# Fitting a two-helix minibinder to a DinB-like protein

An arginine projects from one helix of this binding site, with a glutamate about a turn away and leucines, valines and alanines forming a largely nonpolar surface alongside. The site belongs to a DinB-like domain-containing protein from Lewinellaceae, and the starting binder was a 65-residue pair of helices.

Target: MQYPIGQFILPELSIAAENRLAYVREIGELPASFAAAALELKARGKLDATYRPGGWTARQVIHHVLDSHVNAYVRHKRILTEEHPTLVPYDEKRWAELPDVTAVPVQSSLDALRGLHLRWSVLLATCTDAQWMRTAYHGGAGVDYRLDQLAAQYAWHGKHHLGHLRVILGEAI

Starting binder: NEKESREIKRILQILLAAAMIAENEAQQALEDQGGNEEEKKALKKLIEQLETLMEILEKMIAAFS

A model of the two together, with the target as the first chain:
Amino acid sequence: MQYPIGQFILPELSIAAENRLAYVREIGELPASFAAAALELKARGKLDATYRPGGWTARQVIHHVLDSHVNAYVRHKRILTEEHPTLVPYDEKRWAELPDVTAVPVQSSLDALRGLHLRWSVLLATCTDAQWMRTAYHGGAGVDYRLDQLAAQYAWHGKHHLGHLRVILGEAI
Amino acid sequence: NEKESREIKRILQILLAAAMIAENEAQQALEDQGGNEEEKKALKKLIEQLETLMEILEKMIAAFS
């Protein structure tokens, strides 16, 4: 199942504003649930199983979430410190095929996610209303994003890939 | 007044951040305990209490928007 919780839909500005703290909580909570799913897959010997034919393995998904969320963390800080920056896309498929993905144990990325998401979610929890209103141009999407819309995207993204791990575990979505 | 509301909201945000940090530490301690059921039960209860506190703080912060 390619989209276990549905595709991301960029929220309208008023909806994003109403949900700022929900996104912060979702970002903060993700590492614990993600690690639980990942470590269960490891215990079952399923790290090299895919969530669908032609999809990534669980191993690739786990390391991808770290890669993606390192970029997300930097993007959030750039929006908070620069005036209307351009967010550069990256080739996630080619990143997921680099040698560290197979050579490095998934625990390394799970540990990094815990530290990263603490820094990231605390940063967002302390944003002022003016900070939440700051914008960037998203080069990959071809449109402007407000900070709260970017937080919405990555709250979804974490849950999206948690959904992939749960599909491999055979859990209901 | 508006200045006092912004000051209260900021204090609530700081408390929320502190609760998030405390929950993170409790989650890490839970993972480090291995199979000791009594210690795991106490940590799970603490985590539940911190999550309840965070929900209350979130609702209070939202009331100042």
């Amino acid at each position: 199942m390619q989209y276990p919780i549905g595709q991301f839909i960029l929220p309208e500005l008023s909806i994003a504003a109403e949900n700022r703290l929900a996104y912060v909580r979702e970002i903060g909570e993700l590492p614990a649930s993600f690690a639980a799913a990942a470590l269960e897959l490891k215990a079952r010997g399923k790290l090299d199983a895919t969530y669908r034919p032609g999809g990534w393995t669980a191993r690739q998904v786990i390391h991808h979430v770290l890669d993606s969320h390192v970029n997300a963390y930097v993007r959030h800080k750039r929006i908070l410190t620069e005036e209307h920056p351009t967010l550069v896309p990256y080739d996630e498929k080619r990143w997921a095929e680099l040698p560290d993905v197979t050579a490095v144990p998934v625990q390394s990325s799970l540990d990094a996610l815990r530290g990263l998401h603490l820094r990231w979610s605390v940063l967002l929890a302390t944003c002022t209303d003016a900070q939440w209103m700051r914008t960037a141009y998203h080069g990959g999407a071809g449109v402007d994003y407000r900070l709260d819309q970017l937080a919405a995207q990555y709250a979804w993204h974490g849950k999206h890939h948690l959904g992939h791990l749960r599909v491999i575990l055979g859990e209901a979505i | 007044n508006e200045k006092e509301s912004r000051e209260i909201k900021r204090i609530l945000q700081i408390l929320l951040a502190a609760a998030m940090i405390a929950e993170n530490e409790a989650q890490q301690a839970l993972e480090d305990q291995g199979g000791n059921e009594e210690e795991k039960k106490a940590l799970k209860k603490l985590i539940e209490q911190l999550e309840t506190l965070m929900e209350i703080l979130e609702k209070m912060i939202a009331a100042f928007s």

All structures and binding outcomes here were computed, and none was measured. Each design was made from, and compared with, the parent sequence, meaning the best one up to that point.

At the start, the binder's first helix ran past target R114, L118, V122, A125 and D129, while its second faced target L21, R25 and E29.

## Q13->E and E55->V

Q13->E with E55->V sent predicted affinity down. Binder Q13 had hydrogen-bonded to the backbone of target A125 and C127, while E55 had no steady partner. The variant could not be placed reliably. Glutamate cannot donate hydrogen bonds as glutamine does, a plausible cause, though the replacements were not separated.

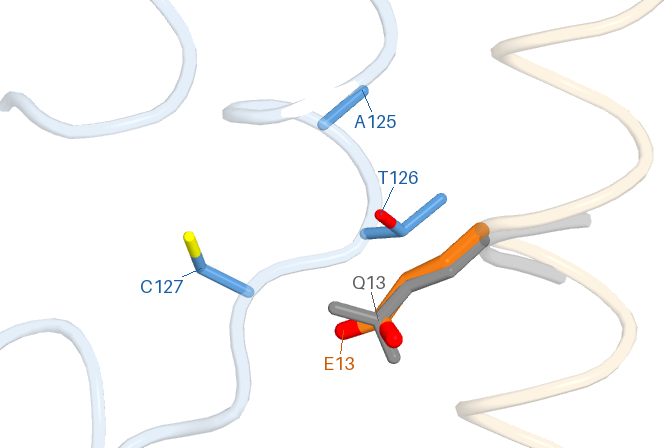
Q13->E beside target A125, T126 and C127, with the old side chain gray, the new one orange and target residues blue. Here and below, any dashes link polar atoms that lie close in one sampled model; some don't hold up in repeat predictions, and the text doesn't count them.

## M54->Q

M54->Q was predicted to be binding-neutral. Neither side chain made lasting contact with the target, so the added polarity apparently had little to disturb. The parent sequence stayed.

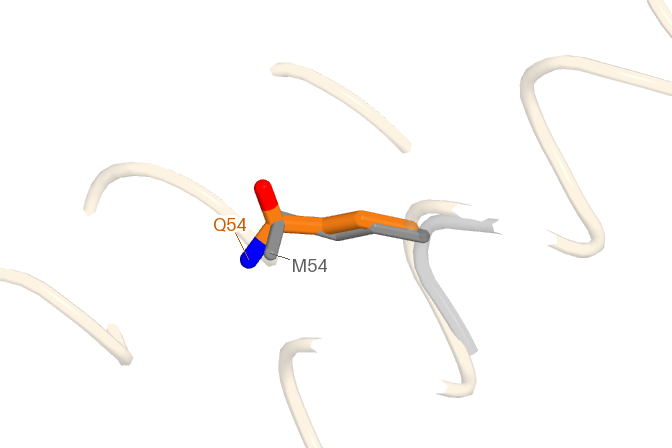
M54->Q, with no target residue near enough to draw.

## E31->A

With E31->A, modelled binding held steady. Alanine gave up the salt bridge to target R114, while binder Q28 settled against that arginine. The bridge was either dispensable or compensated for, and the replacement was not kept.

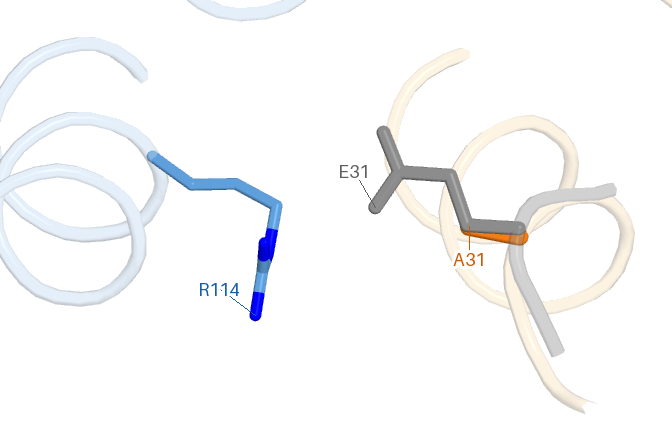
E31->A near target R114.

## I61->D

The I61->D variant probably bound worse, according to the prediction. Binder I61 had rested against target L21, and with aspartate no dependable binding arrangement emerged. Pressing a charge against leucine likely costs hydration and returns nothing.

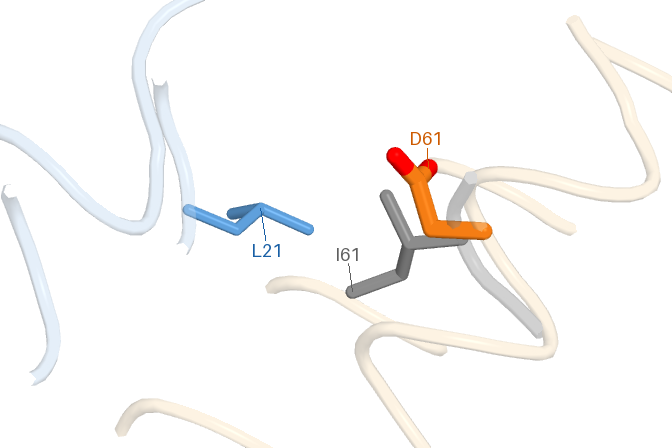
I61->D near target L21, with the variant laid onto the earlier design's pose.

## L16->E and Q28->M

With L16->E and Q28->M, the binder was expected to grip the target less well. Binder L16 had grazed target L21 and A125, and Q28 had brushed target R114. The new complex was too uncertain to read, although glutamate seems a poor neighbour for those nonpolar residues.

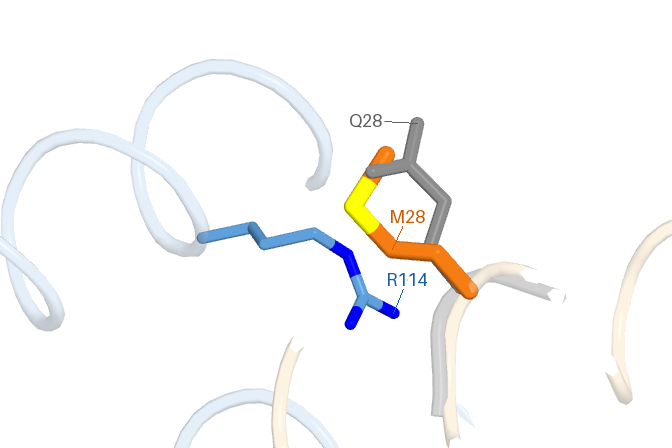
Q28->M near target R114.

## L16->E and E31->R

Predicted affinity fell with L16->E and E31->R, and the binder's position was again unresolved. Besides putting charge near target L21 and A125, this design exchanged the salt bridge to target R114 for possible repulsion. Its shared L16->E was a suspect, but was never tested alone.

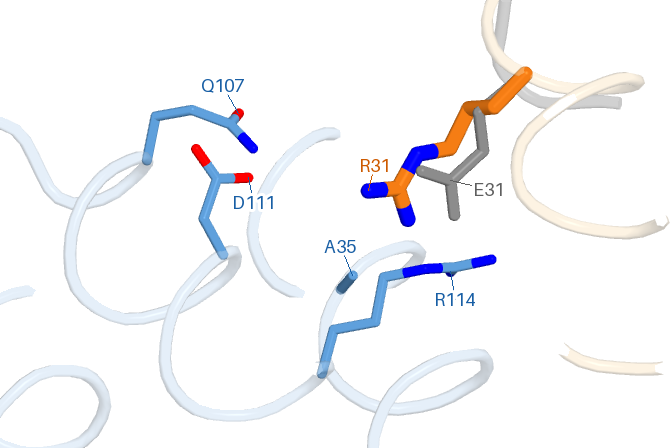
E31->R with target A35, Q107, D111 and R114.

## A62->V

A62->V was a gain for predicted binding. Alanine had made no steady contact, whereas valine reached target E18, probably by filling spare room near the end of the second helix. Binder Q28 also leaned onto target R114, as it had without benefit in the E31->A design. This became the parent sequence.

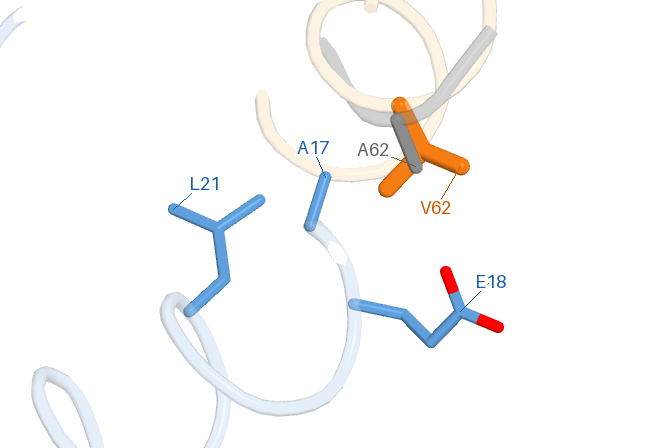
A62->V beside target A17, E18 and L21.

## K9->Y and M20->N

With K9->Y and M20->N, computed binding weakened sharply. Binder K9 had formed a salt bridge with target D129, and M20 had lain across target S121, V122 and A125. No credible complex remained. Tyrosine lacks the charge and asparagine the long nonpolar reach, so either could have contributed.

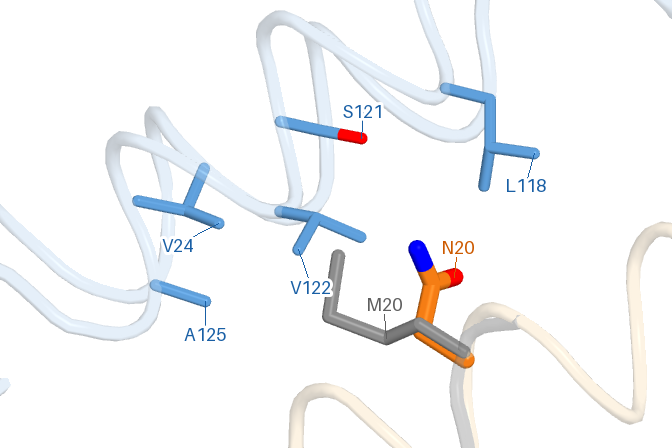
M20->N near target V24, L118, S121, V122 and A125, with the variant laid onto the earlier design's pose.

## K9->R and I21->A

The variant carrying K9->R and I21->A was predicted to bind worse. Arginine preserved the bridge to target D129, but alanine lost isoleucine's contact with target V122 and only skimmed L118. Binder M20 shifted from target V122 to V24, and binder M54 met target R25. Thinner coverage of V122 seems the likelier cause, though it was not isolated.

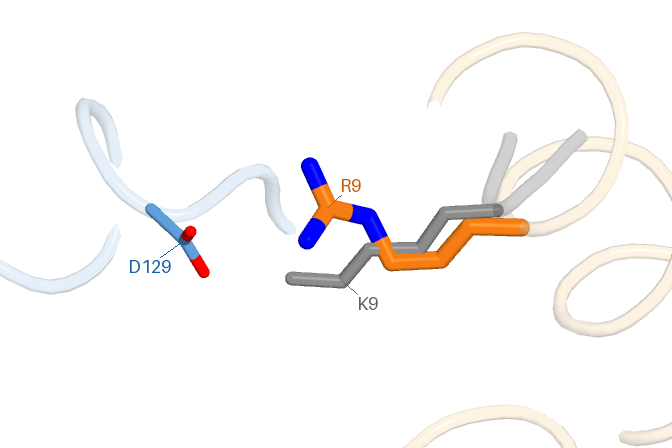
K9->R beside target D129.

## Q13->R and E58->K

With Q13->R and E58->K, the modelled grip loosened. Binder R13 kept contact with target T126 and the hydrogen bond to C127, and added a bridge to D129, but lost the bond to A125. Binder K58 lay against target L21 and R25, putting a like charge where glutamate had bridged to R25. Binder M20 again moved from target V122 to V24. The new bridge apparently could not cover these losses.

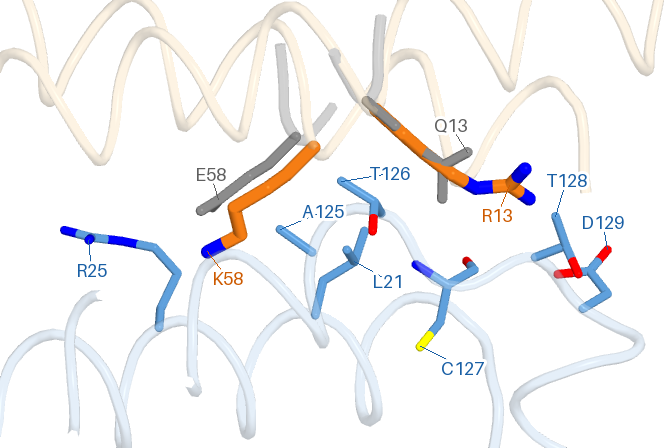
Q13->R and E58->K with target L21, R25, A125, T126, C127 and D129.

## Q13->E and L16->F

Predicted affinity dropped steeply with Q13->E and L16->F. Binder Q13 had bonded to the backbone of target A125 and C127, and L16 had lightly touched target L21 and A125. The variant had no trustworthy placement, leaving both the new charge and the bulky ring as possible causes.

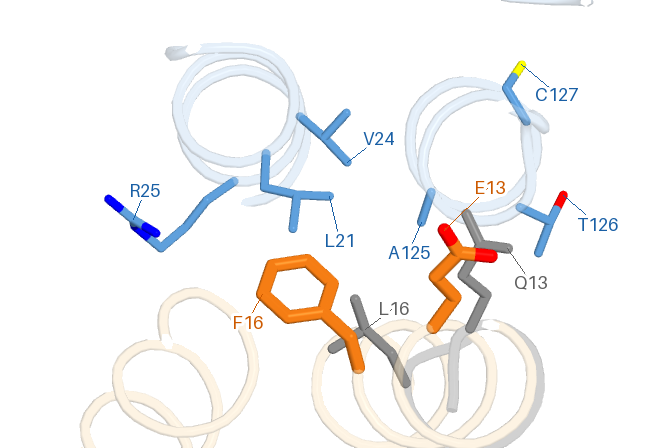
Q13->E and L16->F among target L21, V24, R25, A125, T126 and C127.

## L16->F and E31->G

L16->F with E31->G was binding-neutral in the prediction and was not kept. Phenylalanine pressed against target A125, while binder Q13 lost its bond there and binder M20 traded target V122 and A125 for V24. Glycine dropped the bridge to target R114. Since the ring was tolerated here, Q13->E became the stronger suspect in the preceding design.

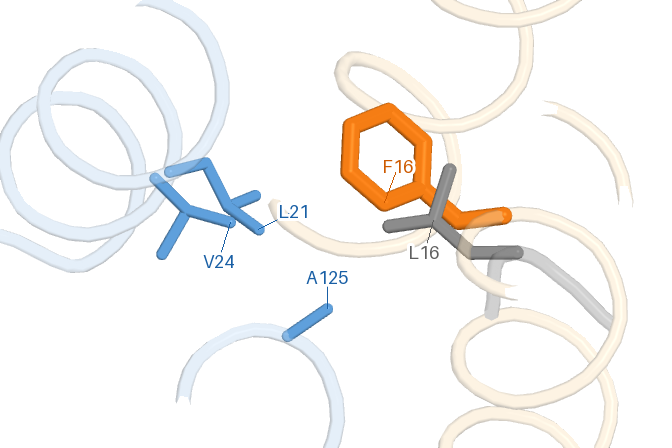
L16->F near target L21, V24 and A125.

## M20->G and E58->P

With M20->G and E58->P, predicted binding weakened greatly, and the model settled on no clear complex. Glycine removed the side chain covering target S121, V122 and A125, and proline removed the acid paired with target R25. Both also tend to destabilize helices, so the binder's fold may have suffered.

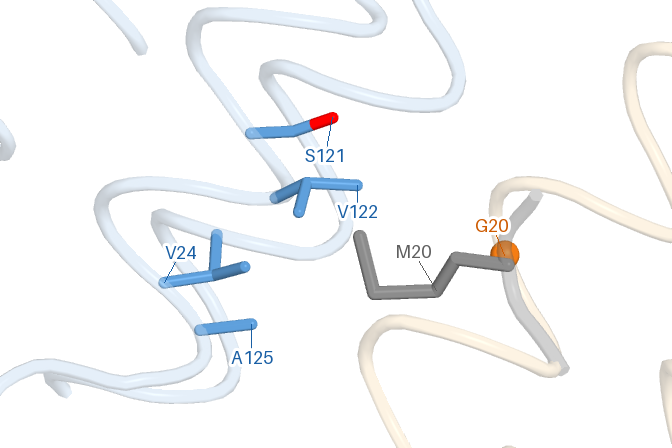
M20->G near target V24, S121, V122 and A125, with the variant laid onto the earlier design's pose.

## E23->K and N24->W

The E23->K and N24->W variant probably bound far better, by computation. Binder N24 had touched target L118. Tryptophan lay against both L118 and R114 and hydrogen-bonded to the R114 backbone, chemistry that suits a broad ring with an NH donor. Binder K23 just reached target E29, where glutamate had lacked a steady partner. Tryptophan looked the larger contributor, but the pair entered the parent sequence together.

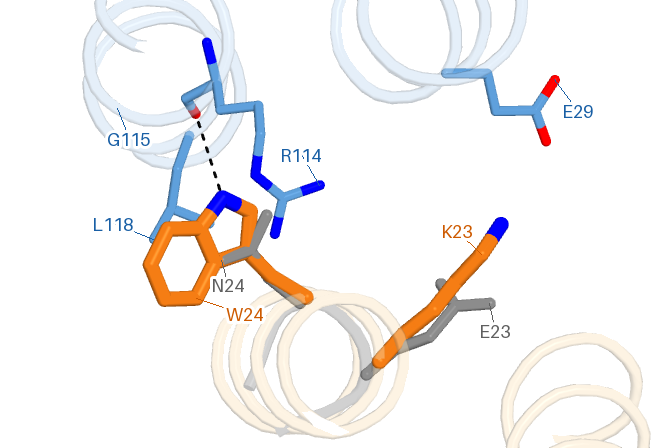
N24->W and E23->K with target E29, R114, G115 and L118.

## E51->D and E55->T

With E51->D and E55->T, the binder was predicted to grip the target better. Neither glutamate had a steady contact in the parent sequence. Now D51 formed a salt bridge with target R25, T55 hydrogen-bonded to it, and binder M54 rested against it. Surrounding the arginine apparently outweighed the like charges of binder D51 near target E29 and binder K23 near target R25. Both replacements were carried forward.

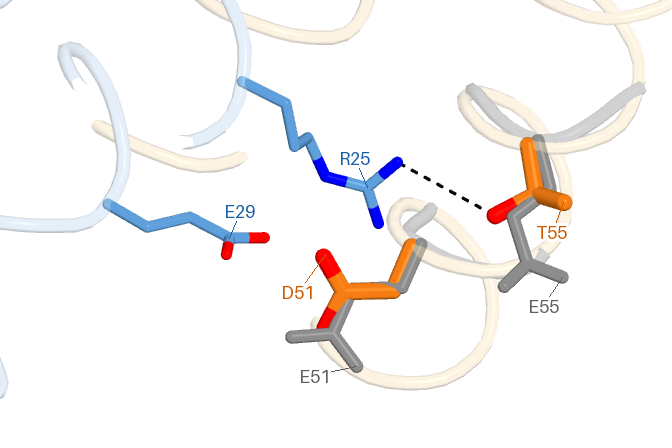
E51->D and E55->T beside target R25 and E29.

## I21->F and W24->F

Predicted affinity went down with I21->F and W24->F. Binder F21 contacted target L118, whereas isoleucine had contacted V122. Binder F24 still lay against target R114 and L118, but the hydrogen bonding to R114 vanished. Either change could explain the decline.

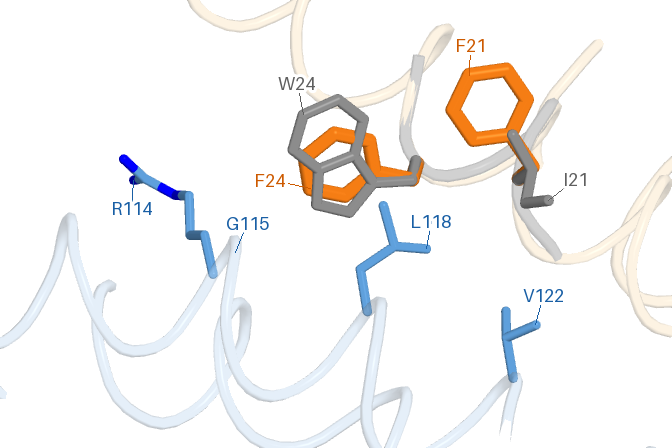
W24->F and I21->F with target R114, G115, L118 and V122.

## W24->M

W24->M was a loss for computed binding. Methionine also kept contact with target R114 and L118 while losing the hydrogen bonding. This single replacement showed that tryptophan mattered in the model, probably through its ring NH, its breadth or both.

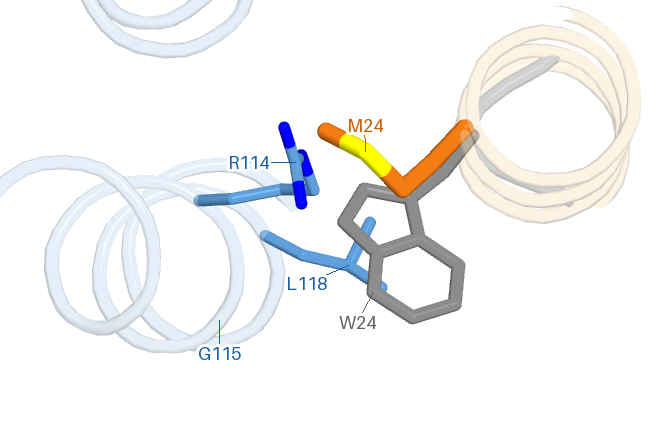
W24->M beside target R114, G115 and L118.

## L16->I and E58->D

With L16->I and E58->D, modelled binding weakened severely. Binder I16 grazed target A125 but no longer L21. The shorter D58 still touched target L21 and bridged to R25, but stopped lying along that arginine. Binder D51 lost its bridge to target R25, K23 moved away from it, and Q13 left target T126. A disturbed network around R25 may have contributed, but these modest changes did not fully explain so large a drop.

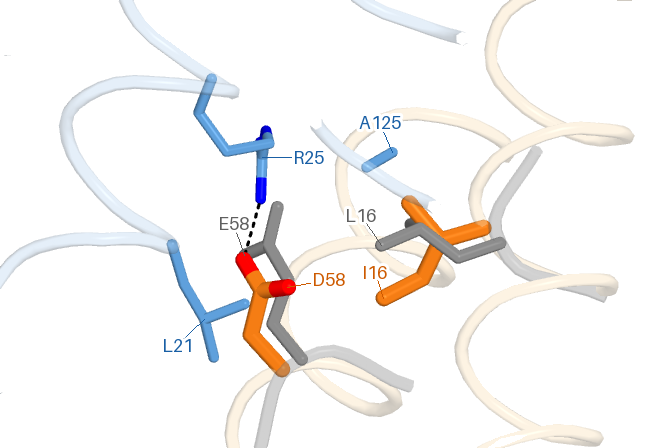
E58->D and L16->I near target L21, R25 and A125.

## I61->F

The I61->F variant was predicted to bind about equally well. Phenylalanine rested against target L21 as isoleucine had, suggesting that nonpolar character mattered more than exact shape. The parent sequence stayed.

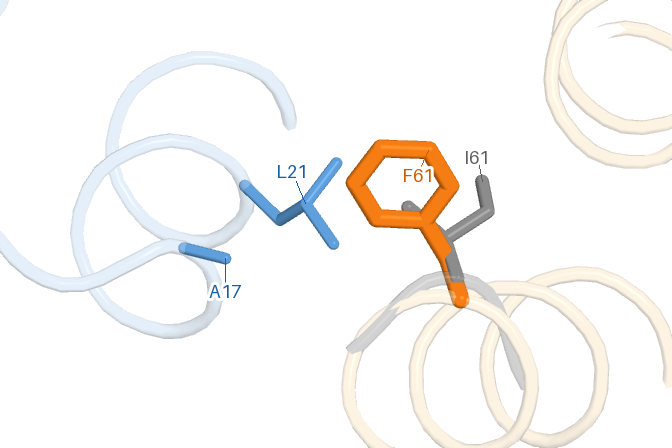
I61->F beside target A17 and L21.

## The resulting binder

The best design carried E23->K, N24->W, E51->D, E55->T and A62->V. It was predicted to bind far better than the starting binder, with a confidently modelled interface.

Best sequence: NEKESREIKRILQILLAAAMIAKWEAQQALEDQGGNEEEKKALKKLIEQLDTLMTILEKMIVAFS

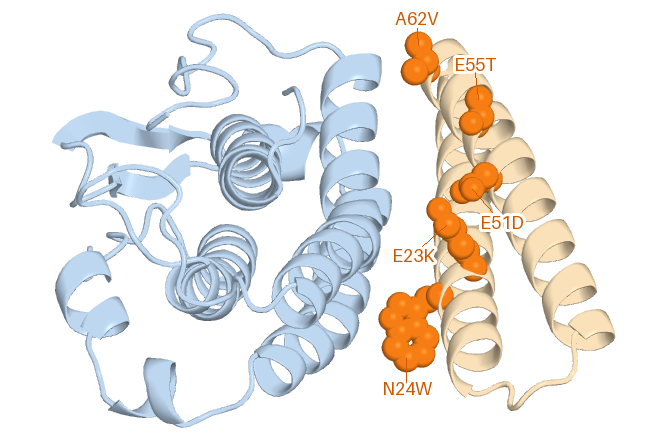
The whole final complex, with the target pale blue, the binder pale orange and side chains that differ from the start as orange spheres.

## What this target wants

On the first helix, the predictions favored tryptophan at binder position 24, covering target L118 and hydrogen-bonding to the R114 backbone. They also favored keeping nonpolar M20 and I21 over the patch around target V122, Q13 bonded to the backbone of target A125 and C127, and a positive residue at position 9 facing target D129. In the best design, binder K23 bridged to target E29 and Q28 hydrogen-bonded to target R114, whereas the acid at position 31 appeared dispensable.

On the second helix, the predictions favored surrounding target R25 with binder D51, T55 and E58, combining negative charge with hydrogen bonding. Binder position 61 suited a nonpolar side chain against target L21, and position 62 suited valine against target A17 and E18.

The clearest things to avoid, each tested alone, were aspartate at binder position 61 and methionine in place of W24. Designs that put glutamate at 13 or 16, shrank M20, or replaced I21 or E58 were also predicted to bind worse, though each of those lessons came from paired replacements and was less certain.